The target is a bAvd-like domain-containing protein from the Parcubacteria group.

Target sequence: MPKRDKFGLHLKVENLCIDVLTIAIDAALAQAIKKKILLYDLRVKVEMLKHLIRLMNELNIIEMKIYIFLEAQLQEISKMATGWIKYLDAEKGVA

Starting minibinder: DDEEEEEDIENILIDALIEAISEAGEFFKNAVREGFALERGGGLSSEERREILDDLQREADRLMDSILERQRERLEALEEDDDD

Structure prediction before any mutation:
Amino acid sequence: MPKRDKFGLHLKVENLCIDVLTIAIDAALAQAIKKKILLYDLRVKVEMLKHLIRLMNELNIIEMKIYIFLEAQLQEISKMATGWIKYLDAEKGVA
Amino acid sequence: DDEEEEEDIENILIDALIEAISEAGEFFKNAVREGFALERGGGLSSEERREILDDLQREADRLMDSILERQRERLEALEEDDDD
């Protein structure tokens, strides 16, 4: 695989991590309605990351054990975003 | 030796990848905790809320700058090897 294509995939993943950081701080600052929209967008970015690291493993750029480790990290982020959305829904329905 | 250098470069890229995902994840976990504190905010003054948000913003900026600096360093290293 050409070096440029490998570096391009690494760059794409890192730029998506920047997007996750940006969305996370924006969600912390936003009002509740916008928080949910931002958290749904964050989950989309995490799914894009999961697909990219899967592709990187299929192309032998990263080994299986690294892929499994990164997948678990991304799944944790997704679970926490979902938990935040559920908290916001419960506050609106209960309060 | 040359093959070992190429593996070292790939390991640097993989380490940077792991670090970026891990740092984004840790920041998000912190943002979740601080976000809940801000939402429930029963004991927080306006100044305390602003300080929490400023700290989160500063940390996010630091992490984003770290990722971008690592990218810049790698691009500079590639340009030195590729010869324009």

All structures and binding effects described here are computed rather than measured, and the predictions may be mistaken.

The first trial makes L63M/I67Y in the binder's second helix, where L63 touches the target's L21 and I67 its E14 and I18. The predicted effect is strongly negative. The model finds no reliable placement for this binder, so contacts cannot show which change is responsible.

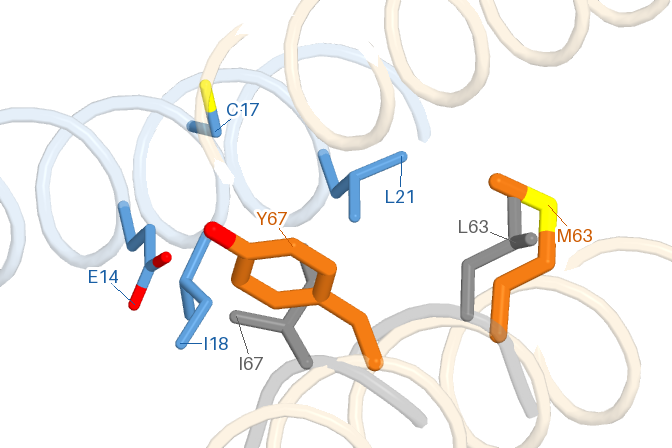
L63M/I67Y, laid onto the parent's pose near target E14, C17, I18 and L21, with old side chains gray, new ones orange and target residues blue. Each close-up shows one of several predicted models, with close polar atoms joined by dashes; the description keeps to bonds found in a majority of the models.

L17G/I18K alters the first helix. The binder's L17 lies against target H10, V13, M56 and L70, and its I18 against I66. The variant is predicted to bind much more weakly. Glycine only grazes target E14, while lysine rests on F69 and L70. Emptying a hydrophobic contact and placing a charge beside it are both plausible costs.

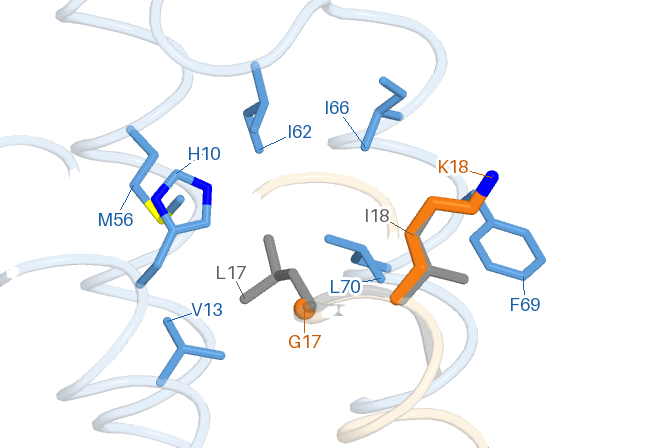
L17G/I18K with target H10, V13, M56, I62, I66, F69 and L70.

In E10D/F36I, the original glutamate forms a salt bridge with target K6, and the phenylalanine meets target W84 and Y87. This pair is predicted to strengthen binding and becomes the parent. Both smaller residues keep the same partners, so the contacts leave the gain unexplained.

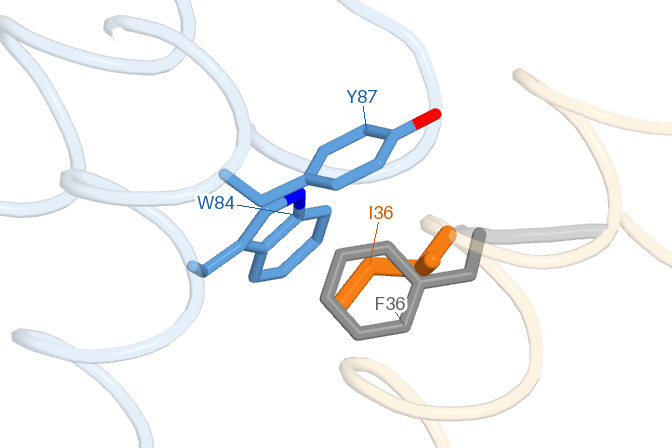
F36I beside target W84 and Y87.

Next comes I21F/R74F. The binder's I21 sits among target V13, C17, L70 and L74, while R74 touches F7 and pairs with E14. By the model, the variant is far less likely to bind. F21 reaches further, to target I53, but the salt bridge to E14 and a hydrogen bond from binder S22 to target Q73 disappear. Crowding and lost polar pairing may both contribute.

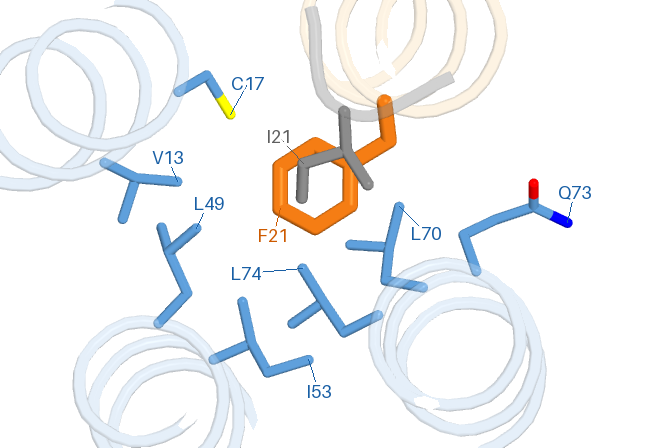
I21F among target V13, C17, L49, I53, L70, Q73 and L74.

L56F/L63H replaces a leucine that skims target I25 and A28 and another that rests on L21. It is predicted to be harmful. The new rings touch target A28 and L21, respectively, and binder I36 loses target W84. Polar histidine may be a poor partner for a leucine side chain.

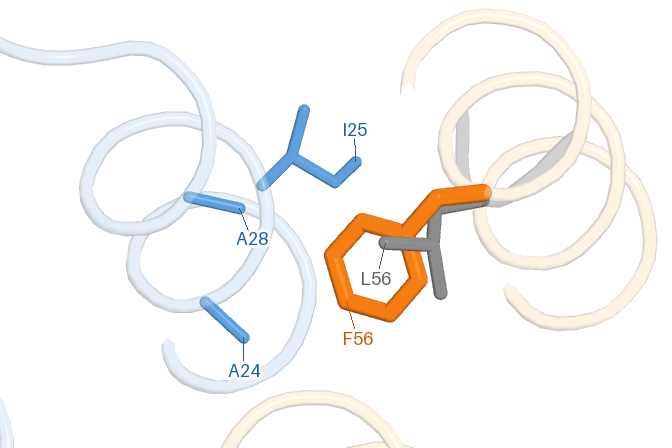
L56F near target A24, I25 and A28.

G25V/G35L adds side chains where glycines only brush target I77 and W84. Predicted binding is about unchanged, and the parent stays. V25 meets target Q73 and I77, and L35 meets A28 and W84, but binder E39 loses its salt bridge to target K35. The gains and losses may cancel.

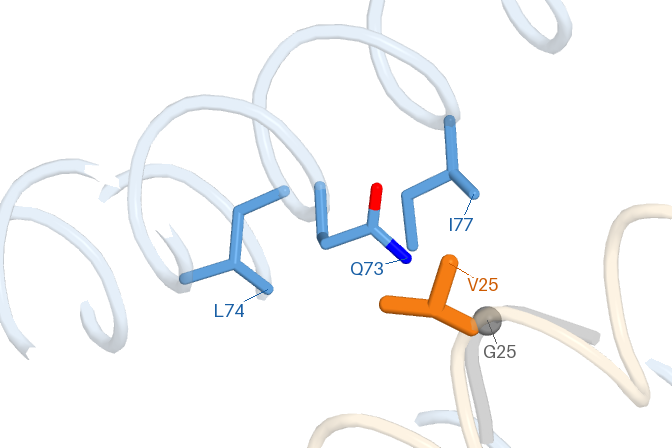
G25V near target Q73, L74 and I77.

L13M/G25K changes the same glycine, with its faint contact to target I77, and a leucine that touches target F7 and H10. The variant is predicted to bind more tightly and is carried forward as the parent. M13 keeps the leucine's partners. K25 lies along target Q73, I77 and M80 and forms a salt bridge with E76, while binder D82 gains one with target R4. Lysine's hydrocarbon stem and charged tip seem suited to this mixed surface, although its contribution is not isolated.

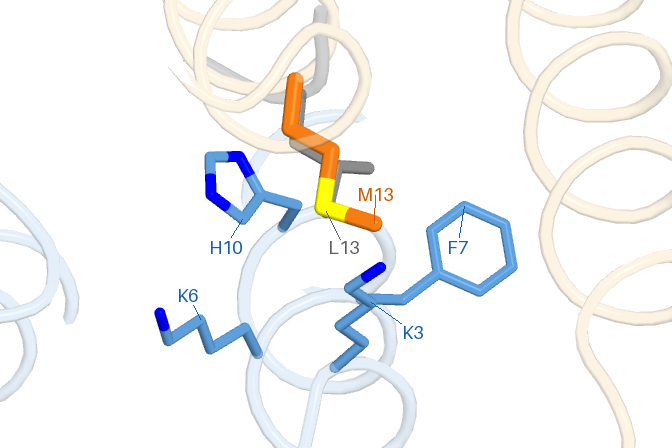
L13M beside target K3, K6, F7 and H10.

In F27M/I67V, the phenylalanine starts against target L21 and A24, and the isoleucine against target I18. The predicted effect is negative. M27 trades A24 for I25, and V67 still reaches I18. The smaller side chains may cover this hydrophobic surface less fully.

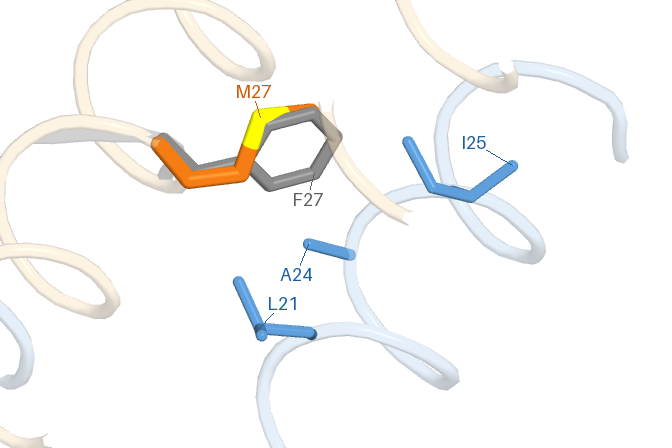
F27M near target L21, A24 and I25.

G35W/L63F puts aromatic rings in place of the glycine near target W84 and the leucine on target L21. It is predicted to weaken binding greatly. W35 contacts target W84, Y87 and L88, and F63 adds C17, but binder A20, F27 and F28 lose target C17, A24 and L39, respectively. The added bulk probably disturbs existing packing.

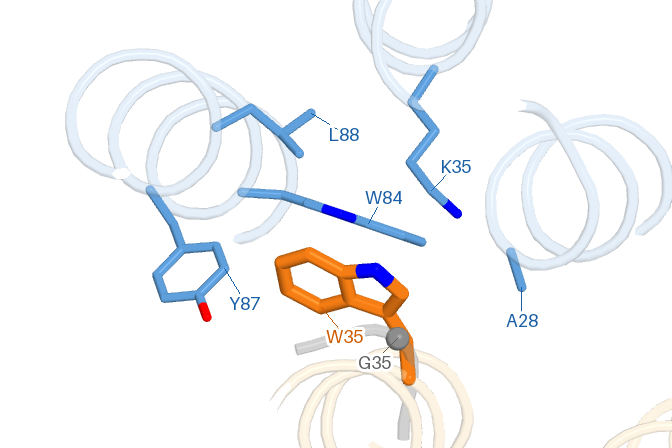
G35W among target A28, K35, W84, Y87 and L88.

F27L/F28V removes neighboring rings. F27 touches target L21 and A24, and F28 spans target A24, L39, L42, I77, M80, A81 and W84. The pair is predicted to be harmless, though it does not displace the parent. L27 meets target L21 and I25, and V28 keeps only I77 and M80. New contacts from binder A24, A31 and A60 may compensate, suggesting that a well-connected residue need not be indispensable.

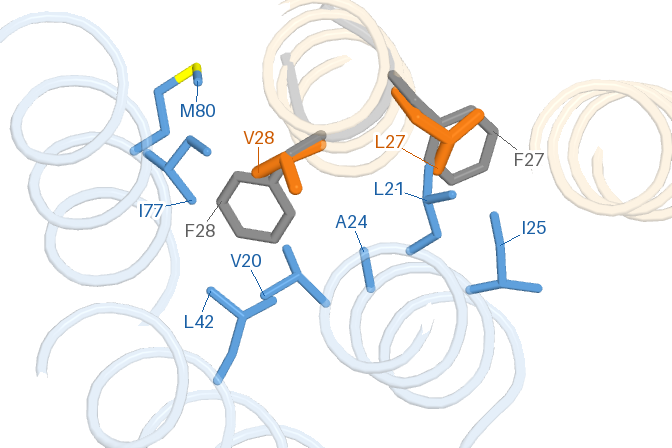
F27L/F28V with target V20, L21, A24, I25, L42, I77 and M80.

I21L/D82Y changes the isoleucine nestled among target V13, C17, L70, Q73 and L74, and the loop aspartate paired with target R4. Much weaker binding is predicted. L21 of the binder loses target V13, its neighbors L17 and I18 also shed contacts, and Y82 exchanges the salt bridge for contacts with target K3 and F7. Leucine is the same size as isoleucine, so branching may matter here, but the lost charge could also be responsible.

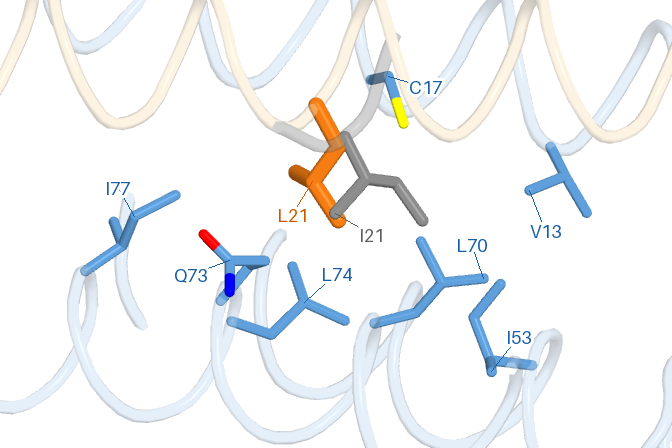
I21L among target V13, C17, I53, L70, Q73, L74 and I77.

D10E/A31V restores glutamate where aspartate pairs with target K6, and enlarges an alanine lightly touching target A24 and W84. The predicted effect is neutral, and neither change is kept. The salt bridge persists, and valine settles against A24 and W84. Either acid appears adequate opposite K6.

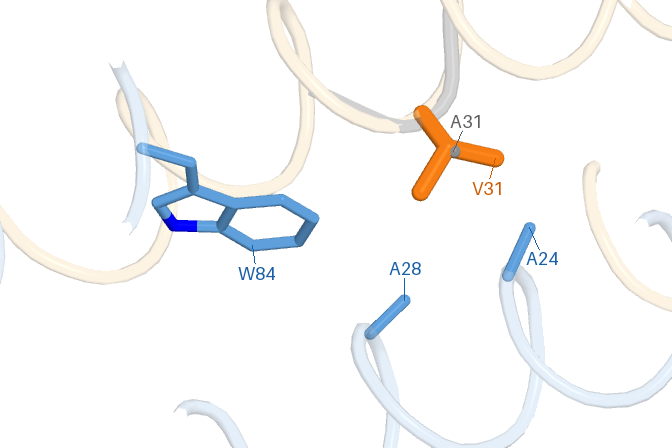
A31V near target A24, A28 and W84.

I9V/A31Q pairs a change at that alanine, beside target A24 and W84, with one at an isoleucine grazing target K3. The predicted effect is sharply negative. V9 has no lasting contact. Q31 hydrogen-bonds to the backbone of target A24 and touches A28 and W84, but binder F27 and E39 lose contacts. A long polar side chain may fit poorly where valine is tolerated.

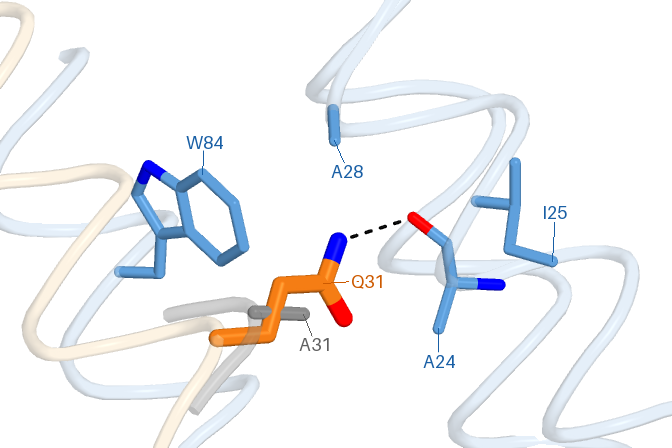
A31Q near target A24, I25, A28 and W84.

I21F/F27I revisits the isoleucine in the pocket around target V13, C17 and L70, together with the ring on target L21 and A24. The model makes this variant much less likely to bind. F21 again reaches target I53, I27 retains only L21, and binder A20 again loses target C17. With R74 intact this time, the repeated result casts suspicion on the ring at position 21.

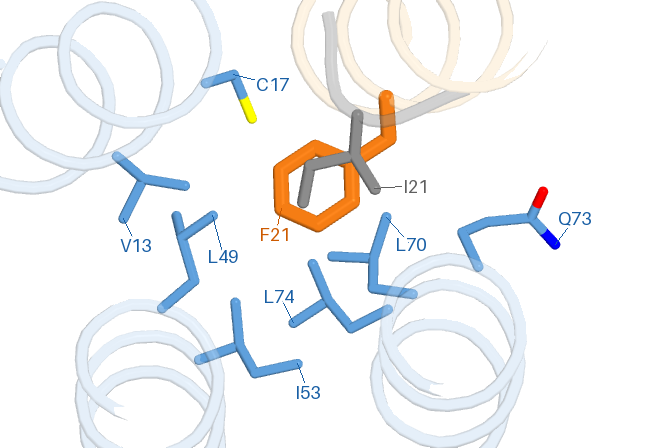
I21F with target V13, C17, L49, I53, L70, Q73 and L74.

I21W/Q57M changes the same pocket residue and a glutamine lying on target I25. It is predicted to be very harmful. M57 keeps I25. W21 extends to target L16, V20, L49 and I77, while binder M13 loses its backbone hydrogen bond to target H10, and binder L17 and A20 lose M56 and C17. The large ring probably gains its contacts at its neighbors' expense.

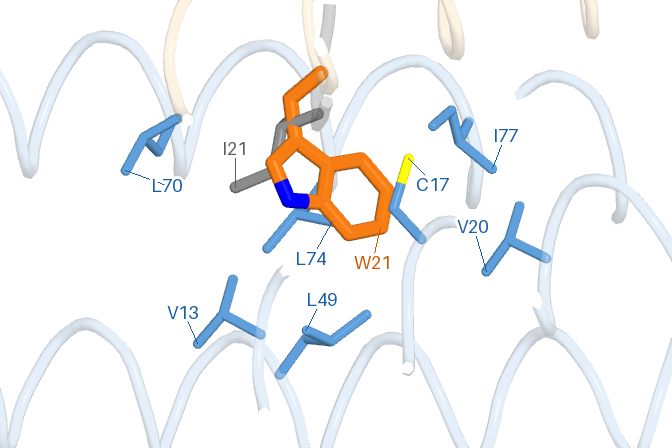
I21W among target V13, C17, V20, L49, L70, L74 and I77.

Q57V/D65A replaces the glutamine on target I25 and an aspartate with no consistent partner. It makes little predicted difference and is not retained. V57 still touches I25, and A65 remains out of contact, suggesting that both positions have some latitude.

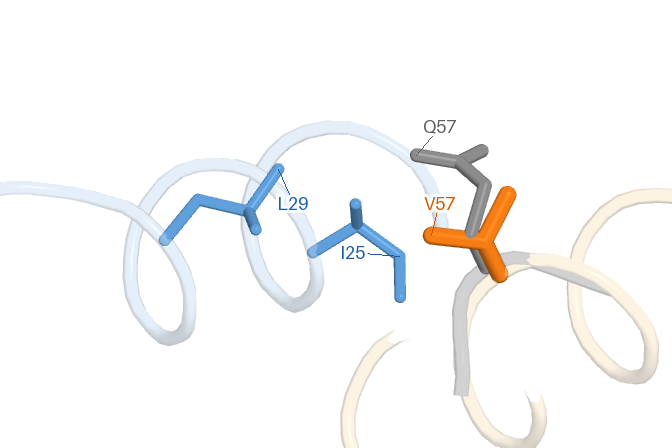
Q57V near target I25 and L29.

The best design overall combines E10D/L13M/G25K/F36I. It is predicted to bind more tightly than the starting design, with a confidently modelled interface.

Final minibinder: DDEEEEEDIDNIMIDALIEAISEAKEFFKNAVREGIALERGGGLSSEERREILDDLQREADRLMDSILERQRERLEALEEDDDD

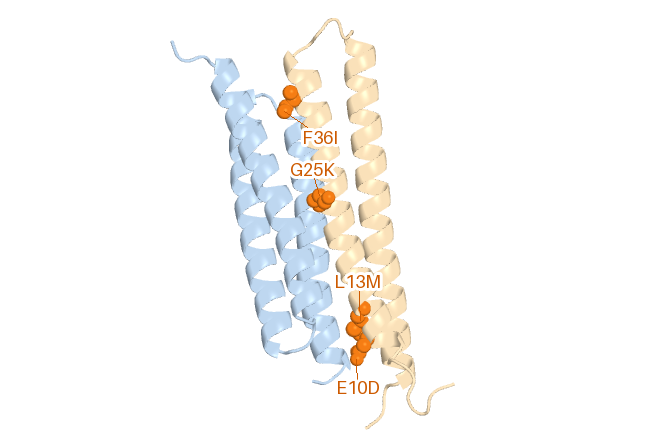
The final complex, with the target pale blue, the binder pale orange and side chains that differ from the start as orange spheres.

Against this target, the predictions favor a hydrophobic helical face with closely fitted side chains. Binder L17 and I21 fill the patch around target V13, C17 and L70, with binder I18 alongside. Isoleucine is the safest choice at 21, since every variant replacing it fares much worse, although each carries a second change. The predictions also favor retaining binder L63 and I67 against target L21 and I18. Binder F28, V32 and I36 cover the region around target W84, though smaller aliphatic residues at 27 and 28 are tolerated together.

Around this core, the favored design has methionine at 13 against target F7 and H10, and complementary charges: an acid at 10 for target K6, K25 for E76, R74 for E14 and D82 for R4. The modelled results argue against aromatic bulk at 21, tryptophan at 35, glutamine at 31, and glycine or charge in the 17–18 pair. Extra contacts offer little predicted benefit when they disrupt the packing next door.